The target is the ovomucoid-like protein from Hydra vulgaris.

Target sequence: MPVRCKNACSSVFCPSYPSASCIVDRCNSCQAKFMLLSKDVTNDCGSVCNEVCNTVFDPICANNGLTYENECFLNVARCKSKGKIKLAYRGECKLNYL

Starting minibinder: MSERERRRAIREAIRAFERVRRGEASAREFRRFFERAQRIAEDGDYPFRVQRRYAQYFADRGASPEERRALSRKLIRVLREML

In silico complex, binder last:
């Protein structure tokens, strides 16, 4: 019998598998699960937003119009934005993009 | 600087760049606004650091009105992420 659950997916993101779908396990603990091609990858997602990144310059332009120094910084922003910030293209953002 | 003071300074910087975005500020004002915003940023503000480098380059060599507007849009986004 499903229980009334908060949307646990609204506050989490899977850094290791950004393409994974988030679902709520309404039959157990109301926890978020991450599914990649029908495989449960939840245990491989990592834990918290990582705010420590190396400074290697390998720029990525995100869909918010900002250039991130490398993929690690983009993944931190994606985590903090609950998946709203995503890769737009590799390289620095063009000045007039967004 | 206290957290409350920092957030106030960030909001003031956003309003300044909003004026630039709307075409209501000169190149000299843009440079001054940018220099003030630099004093708010700390090493942990990585998105601002990257955008700061581009804005400094254009501020130094005399960015066009269109360039100043585009940079101000990006600086506003970075500043909002810092709040």
């Amino acid at each position: 019998m499903p229980v009334r659950c908060k949307n646990a997916c609204s506050s989490v993101f899977c850094p290791s598998y950004p393409s994974a779908s988030c679902i709520v396990d309404r039959c157990n603990s109301c926890q978020a699960k991450f599914m990649l091609l029908s495989k449960d990858v939840t245990n491989d997602c990592g834990s918290v937003c990582n705010e420590v990144c190396n400074t290697v310059f390998d720029p990525i332009c995100a869909n918010n119009g900002l250039t991130y120094e490398n993929e690690c910084f983009l993944n931190v922003a994606r985590c903090k934005s609950k998946g709203k910030i995503k890769l737009a293209y590799r390289g620095e953002c063009k000045l007039n993009y967004l | 600087m206290s957290e409350r003071e920092r957030r106030r300074a960030i909001r003031e910087a956003i309003r300044a760049f909003e004026r630039v975005r709307r075409g209501e500020a000169s190149a000299r004002e843009f440079r001054r606004f940018f220099e003030r915003a630099q004093r708010i940023a700390e090493d942990g503000d990585y998105p601002f650091r990257v955008q700061r480098r581009y804005a400094q380059y254009f501020a130094d060599r005399g960015a066009s009105p269109e360039e100043r507007r585009a940079l101000s849009r990006k600086l506003i986004r970075v500043l909002r992420e810092m709040l």

Every structure and outcome here comes from computational prediction of the binding interface, and none has been measured.

The first mutant carries D43→E + K74→R + E81→R on the binder, and predicted affinity falls relative to the starting design, which remains the incumbent. All three sites are helical, and only the mutation at 81 reverses a charge. Neither design can be placed reliably on the target, so there are no contacts to explain the drop.

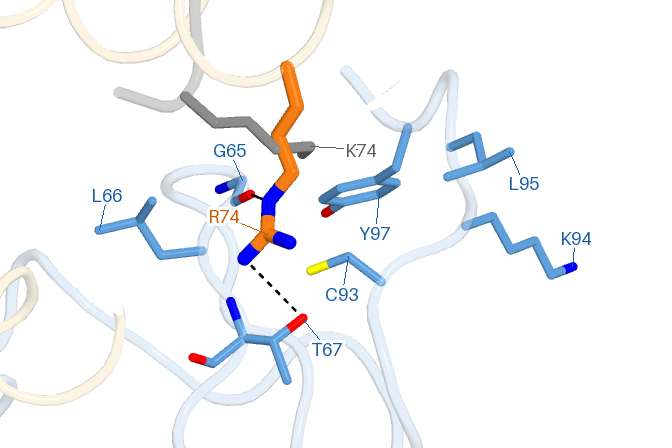
Binder mutation K74→R near target G65, L66, K94 and Y97, with the old side chain in gray, the new one in orange and target residues in blue. The close-ups each come from a single predicted structure, whose polar contacts are dashed; the text goes by what most predictions agree on, which may be fewer bonds.

With Y46→V, the minibinder is predicted to bind about as well as the incumbent. A large aromatic side chain on helix 3 becomes a small branched one, and the binding mode is uncertain both before and after. Y46 stays.

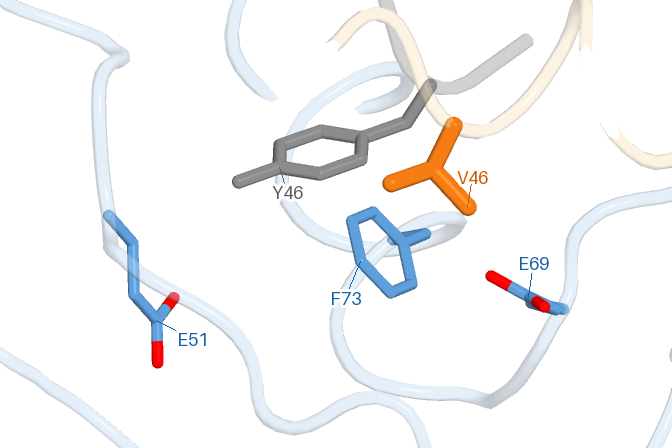
Binder mutation Y46→V, with target E51, E69 and F73.

Once R77→M is made, the modelled interaction is much the same. Trading a positive charge on helix 4 for a flexible hydrophobic side chain still gives no dependable placement, and the mutation is not kept.

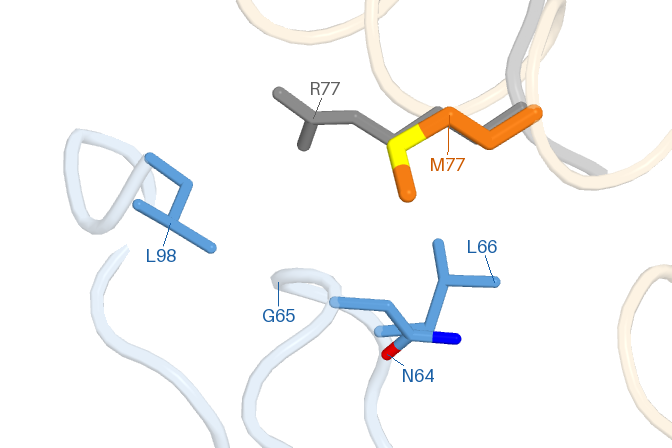
Binder mutation R77→M, with target N64, G65, L66 and L98.

Putting Y46→H + V50→Y + Q51→I on the binder leaves predicted affinity about level with the incumbent. This mutant does take up a defined position: H46 rests against target Y68 and F73, and Y50 against target T67, while I51 finds no consistent partner. Those contacts bring no clear advantage, so the starting design carries on.

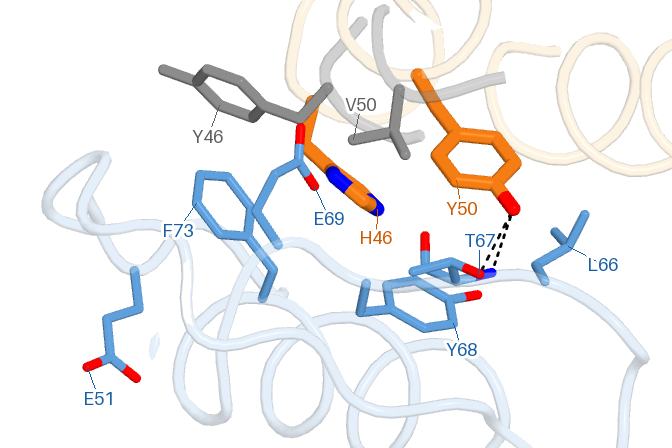
Binder mutations V50→Y + Y46→H, with target residues including T67, Y68 and F73.

The V50→M + R52→V + Y57→R mutant is predicted to bind far better, and becomes the incumbent. Where the starting design has no reliable placement, helix 3 now meets the target's aromatic side chains. M50 lies against target Y68, on a strand, and F73, on a helix, while R57 lies against F57 in a target loop. V52 makes no lasting contact.

Methionine can bend to fit between rings, and arginine offers a long stem and a flat, charged tip that both suit an aromatic face. The mutations arrive together, however, so this mutant alone cannot divide the credit.

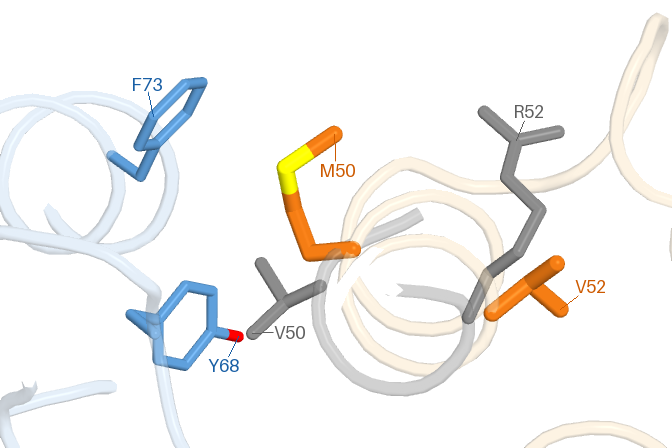
Binder mutations V50→M + R52→V beside target Y68 and F73, with the old binder laid onto the new pose.

Once R57→Y is made, restoring the original residue, the predicted interaction is severely undermined. Tyrosine does not hold arginine's contact with target F57, and binder R53 also stops packing against target E69. This reversal isolates position 57: M50 and V52 are not enough without the arginine, which stays. Its reach or its charge may help seat this stretch of helix.

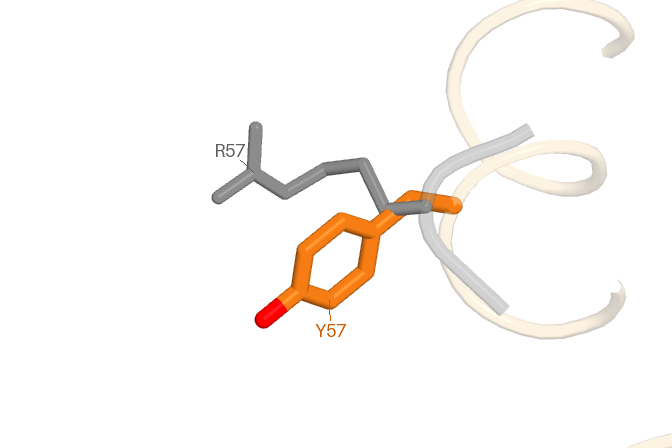
Binder mutation R57→Y, with the old binder laid onto the new pose and no target residue close enough to be drawn.

With F58→K on the binder, predicted affinity rises. Phenylalanine only grazes target E92, whereas lysine forms a salt bridge with it, and binder Y54 gains packing against target E69. A positive charge is probably a better match for this acidic loop residue than a hydrophobic ring. K58 joins the incumbent.

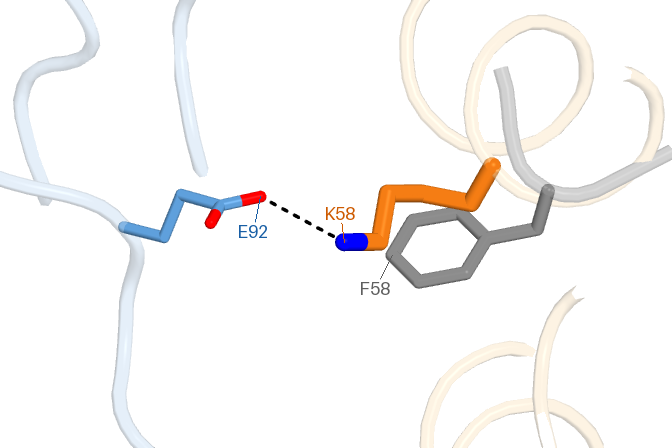
Binder mutation F58→K, with target E92.

The Y54→Q mutant is predicted to bind far worse. In the incumbent, Y54 reaches from helix 3 to target F57, T67, E69 and E92, and hydrogen bonds to E92. With glutamine there, the binder loses its defined placement altogether. Glutamine can hydrogen bond too, so the broad ring and the reach it gives the hydroxyl are the likely missing pieces.

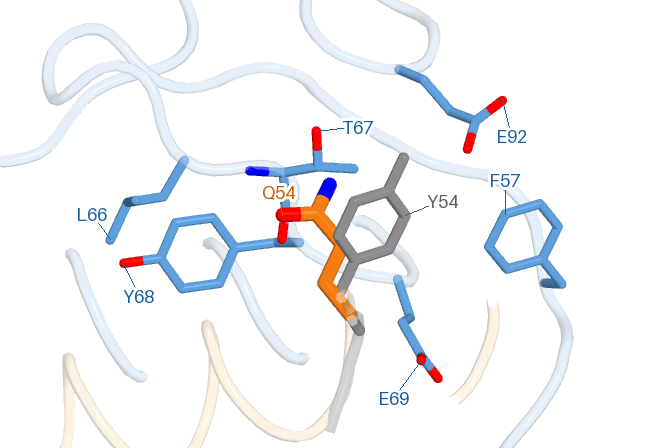
Binder mutation Y54→Q laid onto the incumbent's pose, near target F57, T67, E69 and E92.

Making P47→Y + Q51→K + E66→Y greatly weakens the computed interaction. Beforehand, P47 skims target N64, L66, Y68 and I85, Q51 rests on target L66, and E66 on target L95. Afterward, no reliable complex emerges. Extra bulk at 47 or 66, or a charge at 51 beside a leucine, could each be responsible, and none of the mutations is kept.

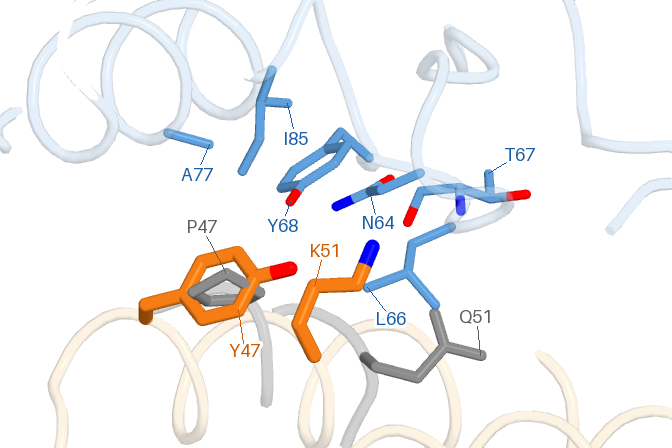
Binder mutations P47→Y + Q51→K laid onto the incumbent's pose, near target N64, L66, Y68 and I85.

With R49→A + E66→F + R73→K on the binder, predicted affinity drops sharply. Alanine removes R49's salt bridge to target E51. On helix 4, R73 hydrogen bonds to the backbone of target L95 and L98, but lysine merely brushes L98. F66 still sits against target L95, as the glutamate does.

Elsewhere, binder Y46 loses its packing with target A77, and binder Y54 with target E69. The missing arginine contacts are a plausible cause of the drop, though the mutations cannot be weighed separately.

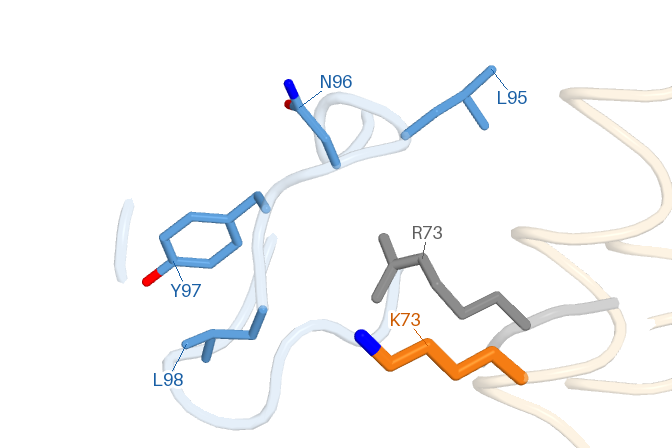
Binder mutation R73→K, with target L95, N96, Y97 and L98.

The R77→Q mutant is expected to bind much like the incumbent. Arginine's hydrogen bond to the backbone of target N64 disappears, and glutamine makes only a glancing contact with target L98. That bond therefore seems to contribute little, but with nothing gained, R77 stays.

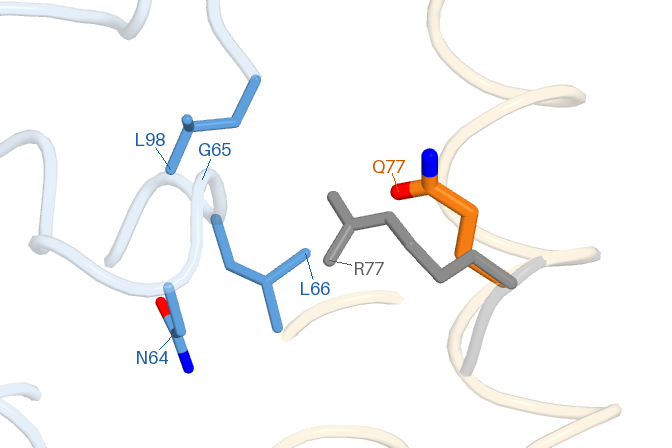
Binder mutation R77→Q, with target N64, G65, L66 and L98.

Once M50→H + R53→L + R77→K is made, the predicted interaction is much weaker. Histidine keeps methionine's contact with target F73 but loses Y68. Leucine gives up both the packing and the salt bridge that R53 makes with target E69. K77 only skims target N64 and L98, without the backbone hydrogen bond.

The effects spread along helix 3. Binder Y46 comes away from target V76 and A77, and binder R49 loses its bridge to target E51. New contacts, from binder P47 to target V76 and binder Q51 to the backbone of target T67, do not compensate. Since position 77 tolerates glutamine, suspicion falls mainly on 50 and 53.

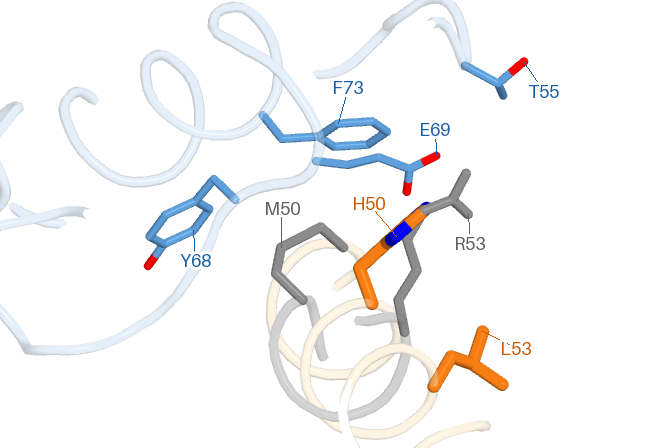
Binder mutations M50→H + R53→L, with target T55, Y68, E69 and F73.

Putting Y54→S on the binder sends predicted affinity far below the incumbent's. As with glutamine, no dependable binding mode remains. Serine keeps a hydroxyl, but it is probably too short to reach target E92 or fill the space beside target F57, T67 and E69. A polar group alone appears unable to stand in for this tyrosine.

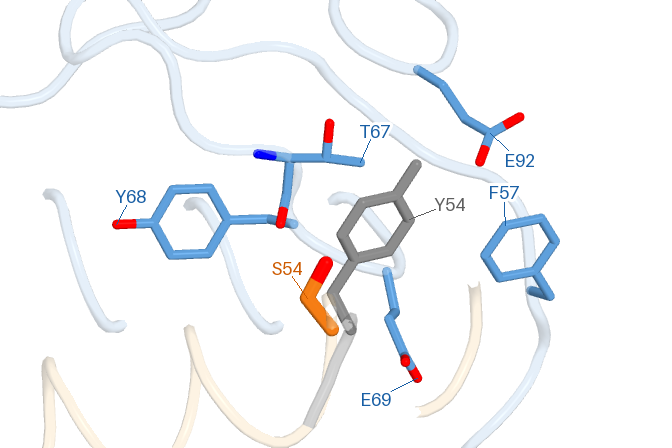
Binder mutation Y54→S laid onto the incumbent's pose, near target F57, T67, E69 and E92.

The A70→G mutant is predicted to bind far worse. Alanine's methyl group, on helix 4, sits against target L95, and glycine hardly reaches it. A new hydrogen bond from binder K74 to the backbone of target K94 does not make up the difference. The large cost of so small a change may reflect both lost hydrophobic packing and glycine's tendency to loosen a helix.

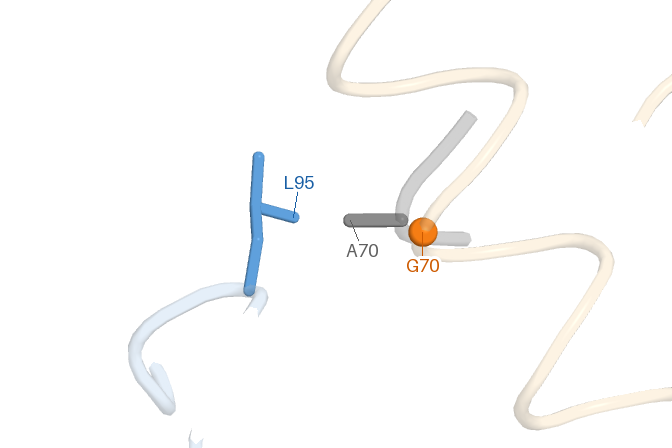
Binder mutation A70→G, with target L95.

Once V78→L is made, the modelled interaction is strengthened, and L78 enters the incumbent. Both side chains lean from helix 4 onto L66 in a target strand, while on helix 3 binder Y46 gains a contact with target F73. Leucine is longer than valine and more at home in a helix, so it may fill the space better and settle the binder a little differently.

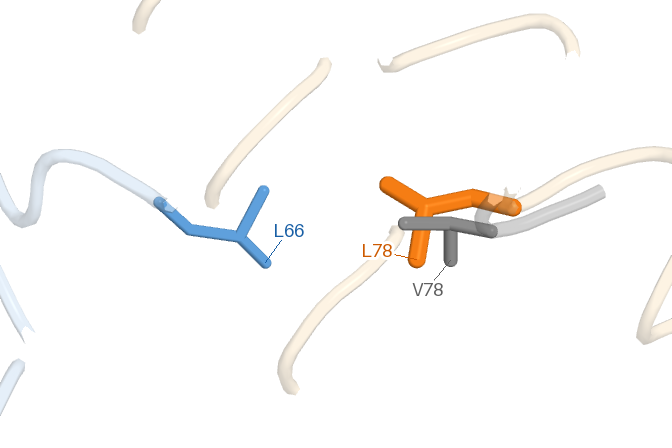
Binder mutation V78→L, with target L66.

With Y46→V on the binder, now in this new background, predicted affinity decreases. Tyrosine lies along the target helix, across F73, V76, A77 and K80. Valine keeps F73 and V76 and touches target E51, while neighboring binder P47 takes up contacts with target V76, A77 and K80.

That shift has costs: binder R49 loses its salt bridge to target E51, M50 its packing with target Y68, and R53 its packing with target E69. Y46 is retained. The same mutation makes little difference in the starting design, which suggests that the ring matters only once there is an organized interface to support.

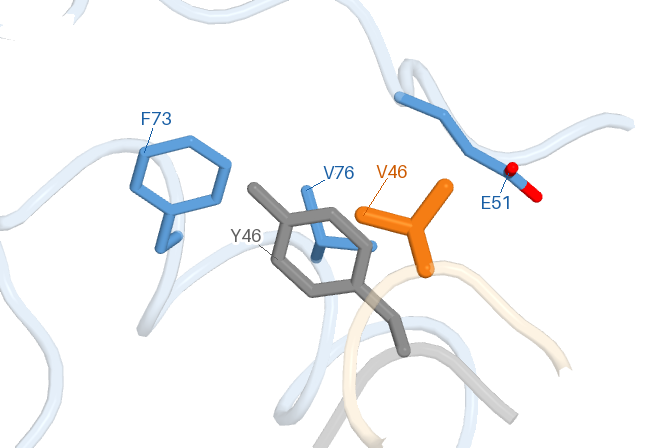
Binder mutation Y46→V beside target E51, F73 and V76, with the old binder laid onto the new pose.

For Y54→T + R57→L + K58→E, predicted binding is far worse. The mutant cannot be placed reliably, having given up the tyrosine ring, the arginine against target F57 and the lysine paired with target E92. Glutamate at 58 would also face a like charge. Earlier single mutants show that all three positions matter, so no one mutation can take the blame.

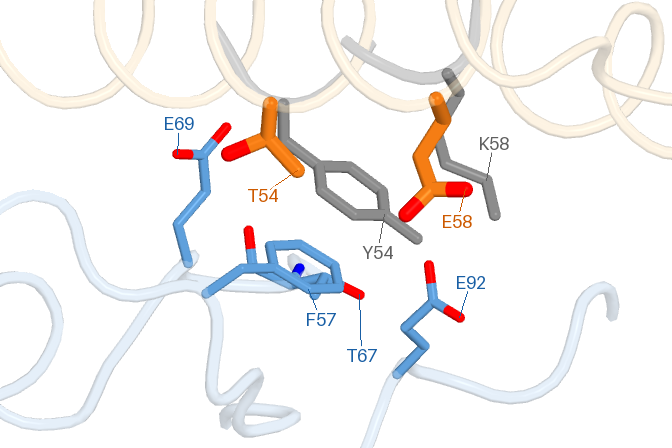
Binder mutations Y54→T + K58→E laid onto the incumbent's pose, with target F57, T67, E69 and E92.

After L78→M, the computed interaction is essentially preserved. Methionine rests on target L66 just as leucine does, suggesting that this site favors a hydrophobic side chain longer than valine without demanding one exact shape. The incumbent keeps L78.

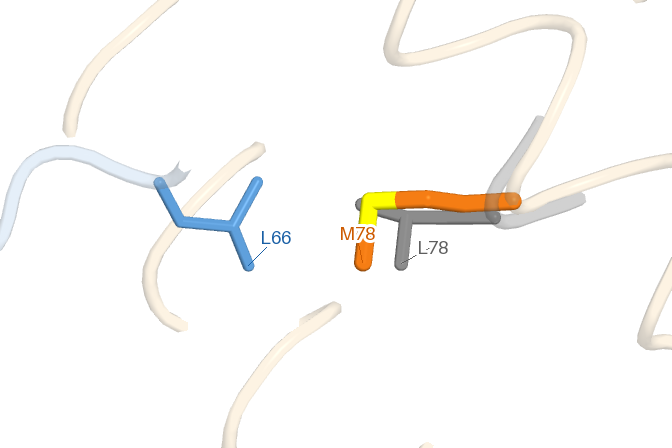
Binder mutation L78→M, with target L66.

With P47→M + R53→Y + R57→W on the binder, predicted affinity falls steeply. M47 turns proline's light touches into packing against target Y68, V76 and K80, and W57 maintains the contact with target F57. Binder Q51 gains a hydrogen bond to the backbone of target T67, and binder K74 now leans on target L66.

Against this, Y53 has none of arginine's hold on target E69. The bridge from binder R49 to target E51 also goes, as does the packing of binder Y46 with target A77 and binder Y54 with target E69. Removing positive charges near an acidic surface may cost more than the added packing returns, though no mutation is isolated here.

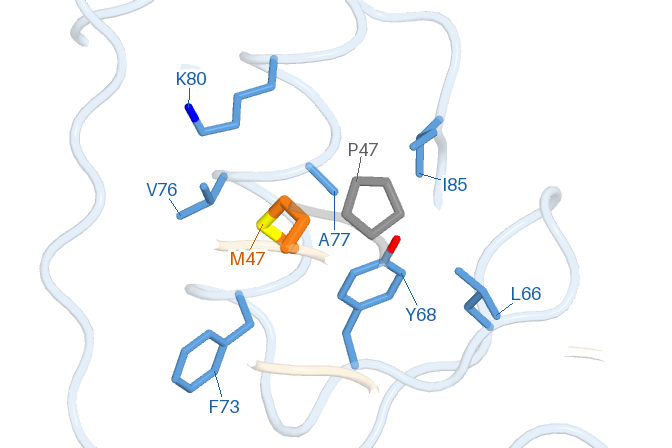
Binder mutation P47→M, with target residues including Y68, V76 and K80.

The best design overall carries V50→M + R52→V + Y57→R + F58→K + V78→L. It has a confidently modelled interface and is predicted to bind far better than the starting design.

Final sequence: MSERERRRAIREAIRAFERVRRGEASAREFRRFFERAQRIAEDGDYPFRMQVRYAQRKADRGASPEERRALSRKLIRLLREML

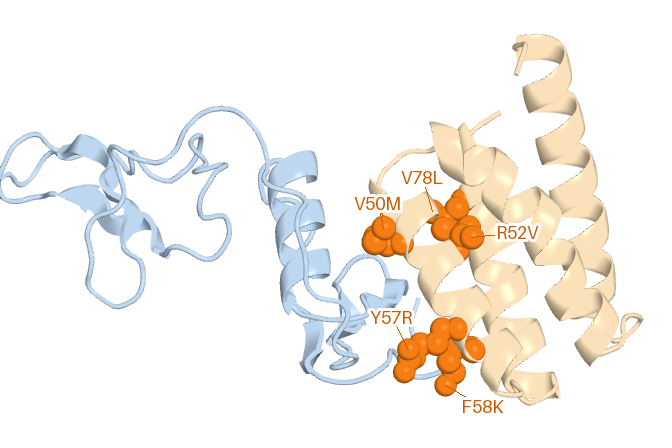
The whole final complex, with the target in pale blue, the binder in pale orange and the side chains that differ from the start as orange spheres.

Against this target, the predictions favor a binder whose helix 3 combines aromatic packing with positive charge. At its center is Y54, covering target F57, T67 and E69 and hydrogen bonding to E92. Arginine is strongly preferred to tyrosine at 57, against target F57, and lysine is preferred to phenylalanine at 58, opposite target E92. Y46 supplies a broad ring along the target helix. A flexible hydrophobic M50 against target Y68 and F73 also appears useful, as do R49 and R53 paired with target E51 and E69, although these are only changed in combinations.

On helix 4, the predictions favor hydrophobic contact with the target's leucines: alanine at 70 against L95, and leucine or methionine at 78 against L66. Binder R73 may help by hydrogen bonding to the backbone of the target's tail, while position 77 tolerates glutamine.

The changes to avoid, by these predictions, are smaller polar residues at 54, glycine at 70, valine at 46 once the interface has formed, and combinations that strip positive charge from the binding face of helix 3. Extra contacts around position 47 do not rescue the mutants that lose salt bridges to the target's glutamates.